Biochemist: The target is CcmA, a bactofilin-family protein from Chitinophagaceae: MLKLLSLIRKNGICCIPKGAVVHGGIDVSVPLYVYGTIYGEVKAGALVYLGNTGSIVGNVHAARLVVYGQIQGEIMISGEAKMMNSANIIGNISASPLVIDKDARIDGQVNAIHQSAADNNDTAPTQPPRWI

The starting minibinder is: HPKYVVHVIEYKEGGETYVLAKAQDKETGEIKHEIKMPYNEESILLSLNALYAIYGPFDIKLEKIN

Modelled complex:
């Protein structure tokens, strides 16, 4: 434990690992990668990447969003949102533009300048970032 | 002096070891975040680095129960 604590540092990212359960709101200016579960409001000044094991119960505000996992709440993205093939959304989405994979599930209203039902490859990683 | 303290509590439940990290505002005593995870050094470090991204520097208190 003591040796581990000396490794705590500013990483330029925020990562919630698989198996972690967070209670409380998250407000960060760096990219947020979520593979665990968050109960609370999420505010990110940059990208929110929700991996296929990730879950958010709460509202999401971000500059960009990529979703493989599950969100229950209101989603307000100032830029592009991508709902990938395993995405499962319960709630309303506001983004411009909004890209939706044909297999994504959305139960709620969608407010976007334009929408796409075509598959889109995203350059964001499909697995957790390694220690950088 | 950092404004926050993170209590890192190692405990056993059902024969498995878990970690609970509690972020507390030192002035008000309010618990701002709780993060629960199975004991895994990489997950613990990632979660503490996440709290650092949220709060900046913090003091740490280590506790072990059972």
């Amino acid at each position: 434990m003591l040796k581990l604590l000396s490794l705590i540092r500013k990483n330029g990212i925020c990562c919630i690992p698989k198996g972690a359960v967070v209670h409380g709101g998250i407000d960060v200016s760096v990219p947020l990668y979520v593979y665990g579960t968050i109960y609370g409001e999420v505010k990110a000044g940059a990208l929110v990447y929700l991996g296929n094991t990730g879950s958010i119960v709460g509202n999401v505000h971000a500059a960009r969003l990529v979703v493989y996992g599950q969100i229950q709440g209101e989603i307000m993205i100032s830029g592009e949102a991508k709902m990938m093939n395993s995405a499962n959304i319960i709630g309303n989405i506001s983004a411009s533009p909004l890209v939706i994979d044909k297999d994504a599930r959305i139960d709620g209203q969608v407010n976007a300048i334009h929408q796409s039902a075509a598959d889109n490859n995203d350059t964001a990683p499909t697995q957790p970032p390694r220690w950088i | 002096h950092p404004k926050y303290v993170v209590h890192v509590i190692e405990y056993k439940e059902g024969g498995e070891t878990y970690v609970l990290a509690k972020a507390q505002d030192k002035e008000t005593g309010e618990i701002k975040h709780e993060i629960k995870m199975p004991y895994n050094e990489e997950s613990i470090l990632l979660s503490l680095n996440a709290l650092y991204a949220i709060y900046g520097p913090f003091d740490i208190k280590l506790e072990k129960i059972n």

Structural biologist: Every structure and outcome here comes from comparing computed models, with nothing measured.

Biochemist: What happens with binder Ala53 to Ile?

Structural biologist: The design ranks far lower. Ala53, on the binder's helix, rests against target Cys14. Ile also reaches target Val28 and Val30, but binder Leu62 loses target Leu5. The branched side chain may be too bulky here.

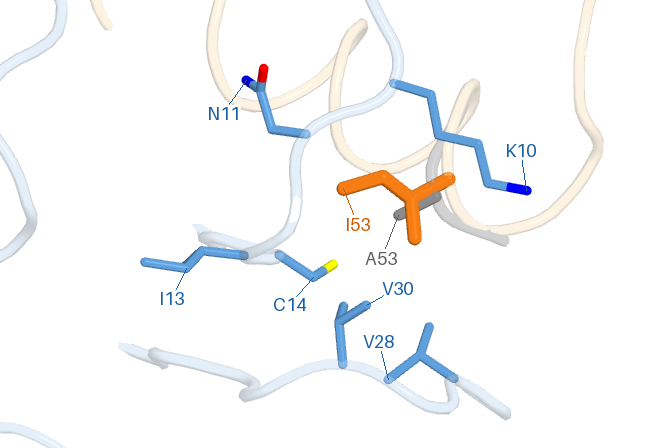
Ala53 to Ile near target Cys14, Val28 and Val30, with the old side chain gray, the new one orange and target residues blue. Only one of the repeated predictions is pictured each time, with dashes for its possible hydrogen bonds; the text goes by what most predictions agree on, which may be fewer bonds.

Biochemist: And Leu45 to Ile with Tyr52 to Ala?

Structural biologist: That pair ranks far worse. On the helix, Ile45 keeps target Leu4 and Leu7 but loses Ile8. Tyr52 lies against target Ile8, Arg9 and Lys10, whereas Ala only grazes Ile8. I suspect the missing ring, though the pair cannot separate the effects.

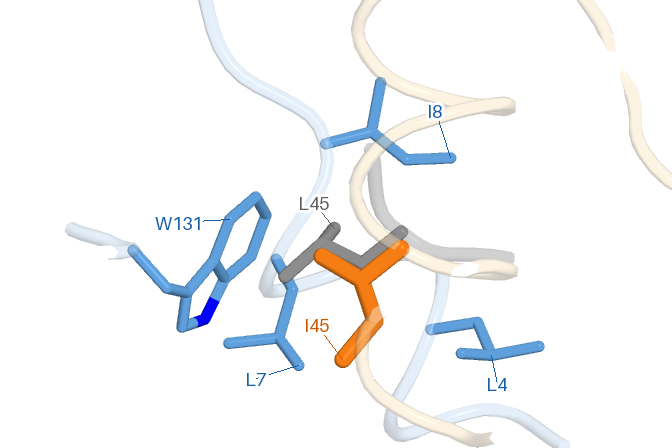
Leu45 to Ile beside target Leu4, Leu7 and Ile8.

Biochemist: How about Glu10 to Val with Leu45 to Arg?

Structural biologist: It underperforms badly in silico. Glu10, on the first strand, only brushes target Met1, and Val makes no lasting contact. Arg45 holds Leu7 but loses Leu4 and Ile8, and nearby contacts reshuffle. A charge probably suits that hydrophobic patch poorly.

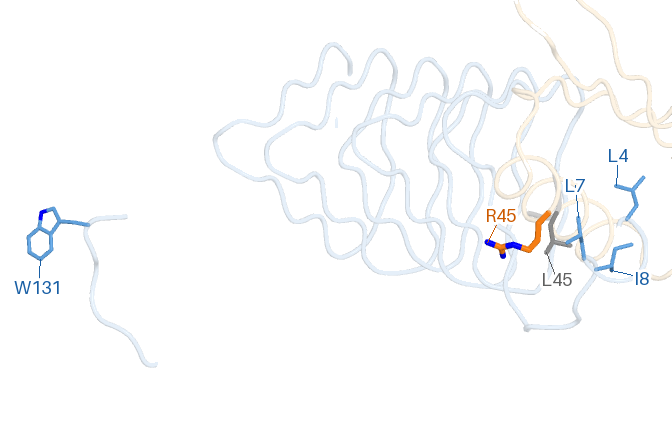
Leu45 to Arg near target Leu4, Leu7 and Ile8.

Biochemist: Asn49 to Leu with Leu62 to Glu?

Structural biologist: Far lower in rank, and the binder cannot be placed reliably. In the incumbent, helix residue Asn49 hydrogen-bonds to the backbone of target Arg9, which a Leu side chain cannot do. Leu62, on the fourth strand, covers target Met1, Leu2 and Leu5, unpromising company for a carboxylate. Either substitution could be responsible.

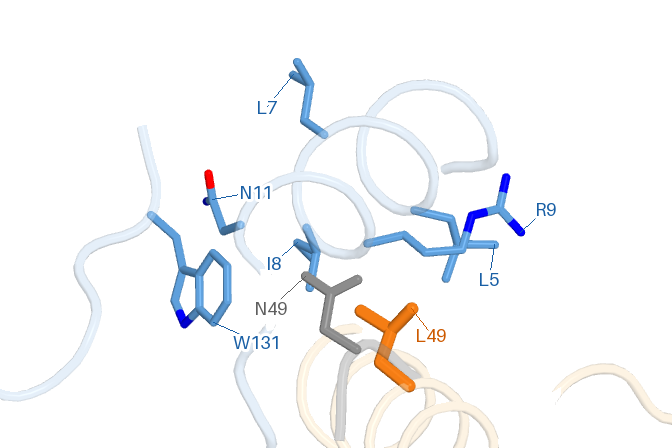
Asn49 to Leu near target Ile8 and Arg9.

Biochemist: What does Tyr52 to Asp do?

Structural biologist: It ranks far worse. Asp loses target Arg9 and Lys10 and scarcely reaches Ile8. An acid might seem a good match for those basic residues, but the site appears to need a side chain long enough to lie against them.

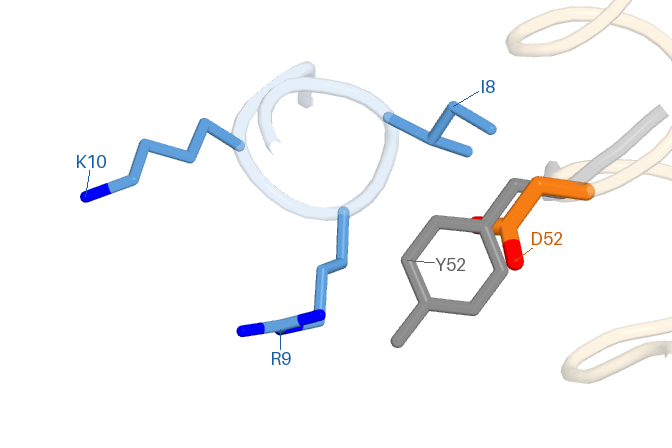
Tyr52 to Asp beside target Ile8, Arg9 and Lys10.

Biochemist: And Lys36 to Met with Ser43 to Val?

Structural biologist: This design ranks higher and becomes the incumbent, so both substitutions carry forward. Position 36, on the third strand, keeps its backbone hydrogen bond with target Val21. Helix position 43 still meets target Pro17, while binder Leu46 loses Cys15. Val may suit the nonpolar proline ring better than Ser, but the contacts don't establish which substitution helps.

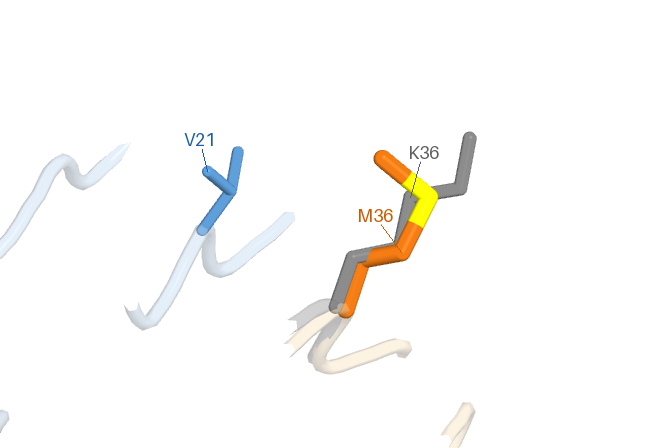
Lys36 to Met opposite target Val21.

Biochemist: What about Leu46 to His?

Structural biologist: It ranks about level, so Leu stays. His keeps this helix position's contact with target Pro17 and adds Trp131, to no evident benefit.

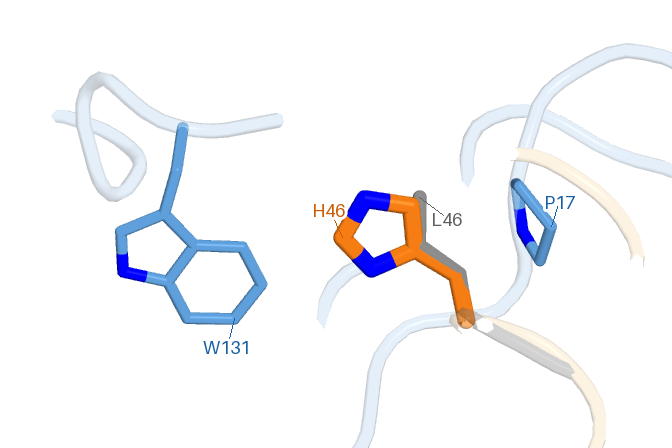
Leu46 to His near target Pro17 and Trp131.

Biochemist: Leu45 to Met with Ala50 to Asn?

Structural biologist: The pair ranks far below the incumbent, with no dependable binding arrangement. Met replaces a Leu fitted against target Leu4, Leu7 and Ile8. Helix residue Ala50 lightly touches target Cys14, Cys15 and Ile16, where a larger, polar Asn might lack room or partners. Neither can be singled out.

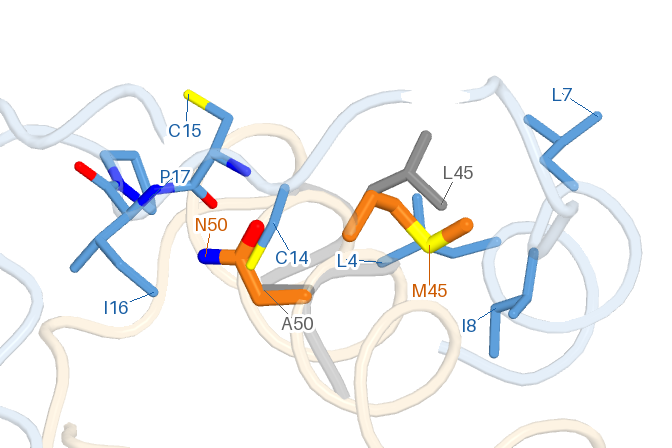
Leu45 to Met and Ala50 to Asn, overlaid on the earlier design's pose, near target Leu4, Leu7, Ile8 and Cys14 through Pro17.

Biochemist: How does His33 to Met fare?

Structural biologist: It outperforms the incumbent in silico and takes its place. His33, on the third strand, touches target Gly24 and Gly25 and hydrogen-bonds to the Gly25 backbone. Met trades these for target Val22, and binder Ile54 gains Cys14. Hydrophobic packing seems worth more here than that hydrogen bond.

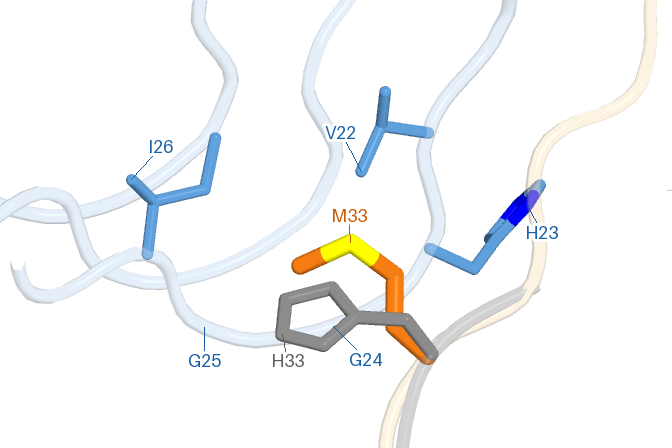
His33 to Met near target Val22, Gly24 and Gly25.

Biochemist: And Lys32 to Pro with Leu62 to Val?

Structural biologist: The ranking is essentially unchanged, and the incumbent stays. Either residue at 32 only skims the target around His23 and Gly24. Val62 keeps target Met1 but gives up Leu2 and Leu5, so those contacts look dispensable, at least in this pairing.

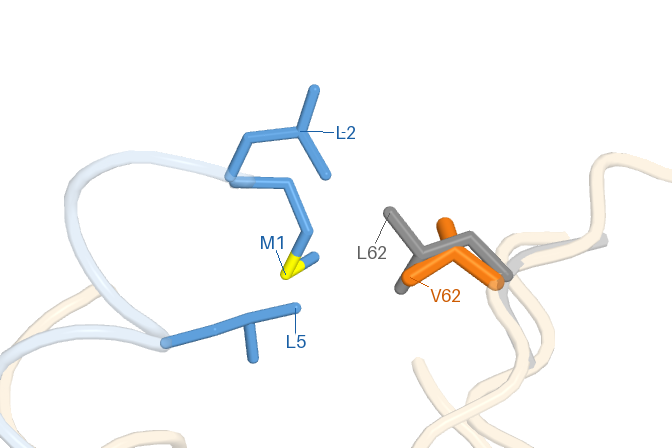
Leu62 to Val beside target Met1, Leu2 and Leu5.

Biochemist: Ile35 to Val?

Structural biologist: That ties with the incumbent and is not kept. Both are beta-branched, which suits a strand, and both sit against target Val22, so Ile's extra carbon appears to add little.

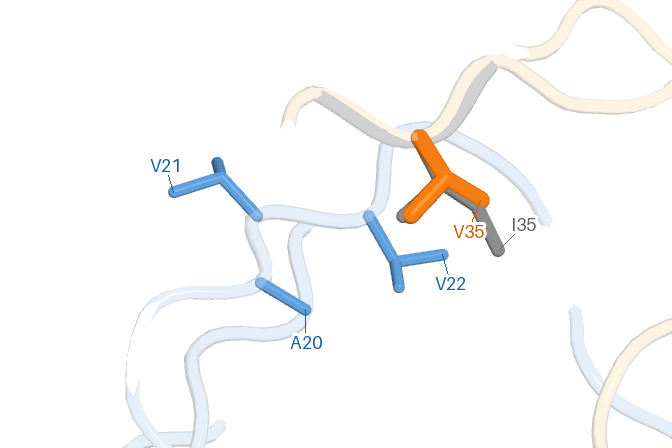
Ile35 to Val against target Val22.

Biochemist: What of Met33 to Ile with Tyr52 to Arg?

Structural biologist: It ranks about the same, leaving the incumbent in place. Ile33 keeps target Val22 and adds Ile26, and binder Met37 picks up Ala20. Arg52 loses target Arg9 but retains Ile8 and Lys10. Its long aliphatic stem may stand in for the ring as Ala and Asp cannot, although Ile33 could be masking a cost.

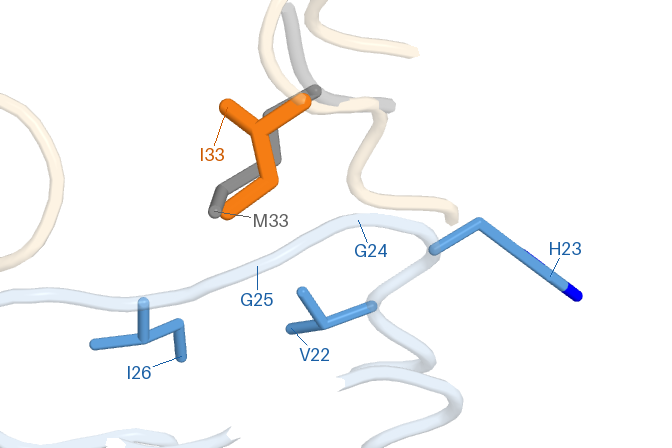
Met33 to Ile near target Val22 and Ile26.

Biochemist: And Met36 to Val?

Structural biologist: Neither higher nor lower, so Met remains. The hydrogen bond with target Val21 uses the backbone, and it persists with Lys, Met or Val.

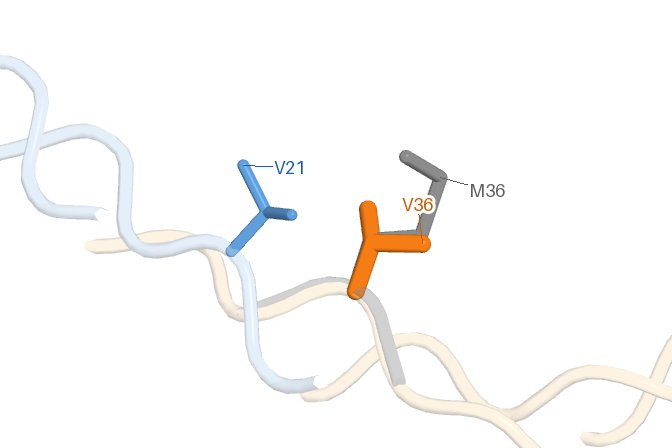
Met36 to Val opposite target Val21.

Biochemist: How about Ala53 to Pro with Leu62 to Met?

Structural biologist: This one ranks far worse. Pro53 touches target Cys14 and Val30, while Met62 keeps only Met1. Binder Val8 and Ile44 lose Met1, and Val43 loses Pro17. Since Val62 shed the same leucine contacts without apparent cost, I suspect proline distorts the helix, but the pair cannot prove it.

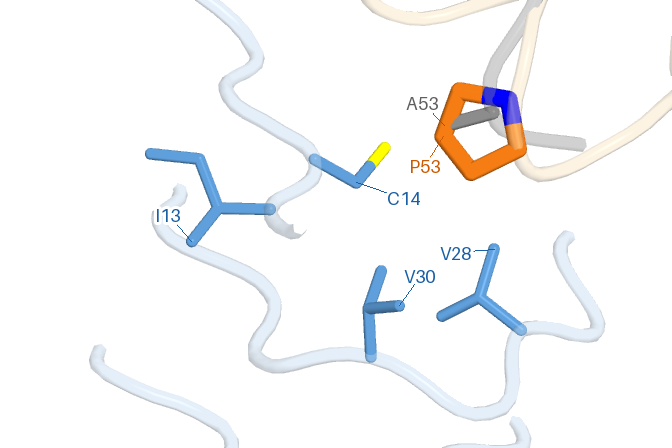
Ala53 to Pro near target Cys14 and Val30.

Biochemist: And Ala53 to Ser?

Structural biologist: It ranks on a par with the incumbent, which keeps Ala. Ser holds target Cys14 and adds a hydrogen bond to the Ile13 backbone. Set beside Ile and Pro, this suggests that a small, helix-compatible residue matters more than polarity.

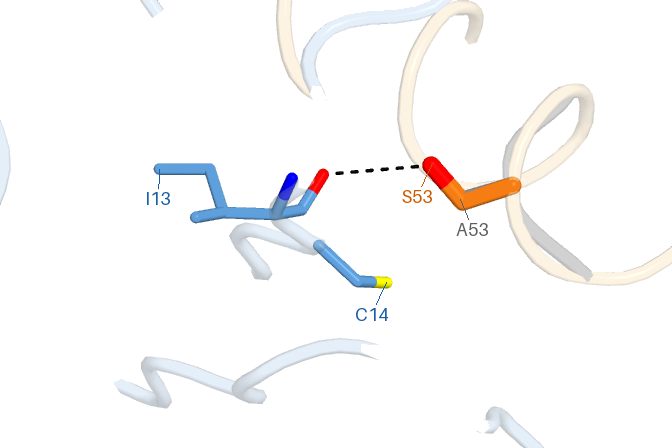
Ala53 to Ser beside target Ile13 and Cys14.

Biochemist: What does Glu34 to Arg do?

Structural biologist: The rank hardly moves, and Glu stays. This strand residue pairs with target His23 through its backbone, probably why reversing the charge matters so little.

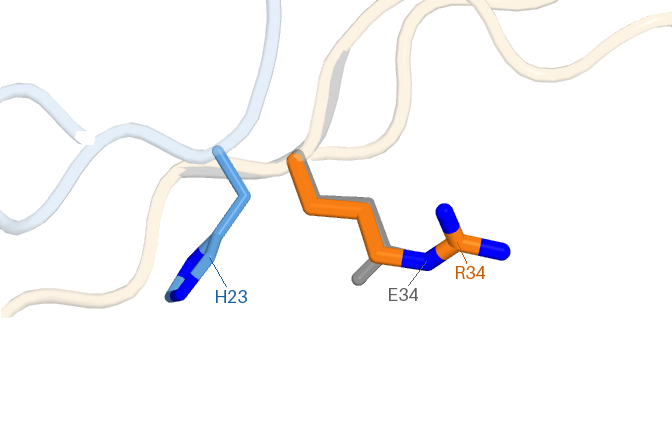
Glu34 to Arg opposite target His23.

Biochemist: Ala50 to Phe?

Structural biologist: It underperforms in silico. Where Ala makes only light contact, Phe presses against target Cys14, Ile16, Ile26 and Leu32. Binder Met37 gains Ala20, but Ile54 loses Cys14 and Ile26, so the ring seems to displace its neighbour's packing.

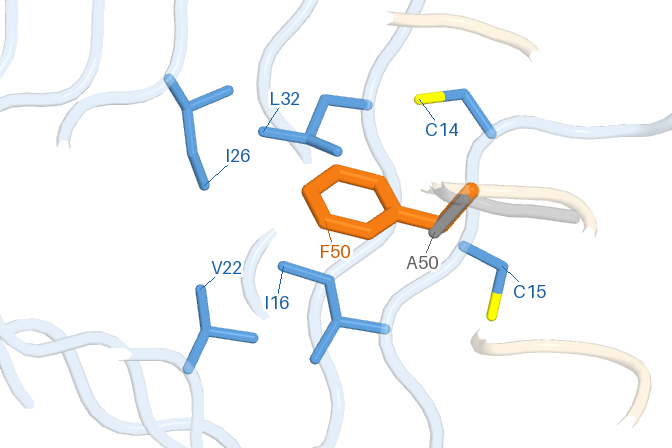
Ala50 to Phe among target Cys14, Ile16, Ile26 and Leu32.

Biochemist: And Glu42 to Pro with Leu45 to Ile?

Structural biologist: They rank about even with the incumbent and are not adopted. Pro42, early in the helix, loses a faint touch on target Ile132. Ile45 again keeps Leu4 and Leu7 without Ile8, and binder Leu46 regains Cys15. That tolerance points to Tyr52 to Ala as the likelier cause of the earlier drop, though the backgrounds differ.

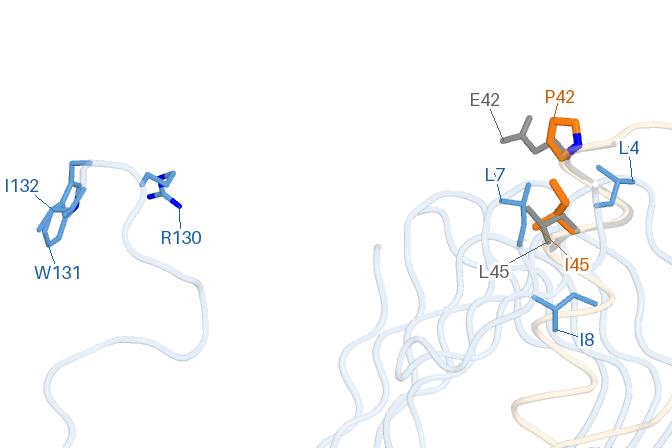
Leu45 to Ile and Glu42 to Pro near target Leu4, Leu7, Ile8 and Ile132.

Biochemist: Which design is best overall?

Structural biologist: The one carrying His33 to Met, Lys36 to Met and Ser43 to Val. It ranks far higher than the start, with a confidently predicted interface: HPKYVVHVIEYKEGGETYVLAKAQDKETGEIKMEIMMPYNEEVILLSLNALYAIYGPFDIKLEKIN

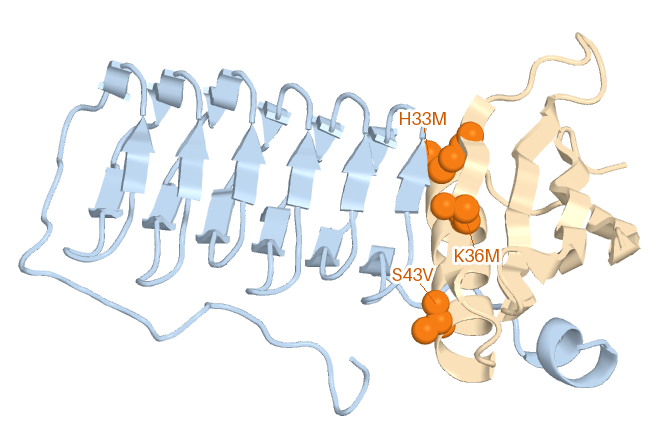
The final complex, with the target pale blue, the binder pale orange and side chains that differ from the start as orange spheres.

Biochemist: So what does this target want from a binder?

Structural biologist: The predictions favor a strand paired with the target's strand, plus broad hydrophobic packing. Binder positions 34 and 36 bond through the backbone to target His23 and Val21 and accept varied side chains. Position 33 favors Met or Ile, and 35 Ile or Val, against target Val22.

On the helix, they favor Leu or Ile at 45 against target Leu4 and Leu7, and a long side chain, Tyr or perhaps Arg, at 52 along Ile8 and Lys10. Binder Asn49 bonds to the target's Arg9 backbone, and Ile54 covers Cys14, Ile26 and Val28. Val43 on target Pro17 comes with a better rank, though only alongside Met36. Binder Val8, Ile44, Leu48, Phe58, Ile60 and Leu62 complete the cover over the target's hydrophobic N-terminal stretch.

Near target Cys14, small residues are favored: Ala at 50, and Ala or Ser at 53. The predictions argue against bulk at either position and against short side chains at 52. Less certainly, since these appear only in pairs, they disfavor Arg or Met at 45, Leu at 49, Asn at 50, Pro at 53 and Glu at 62.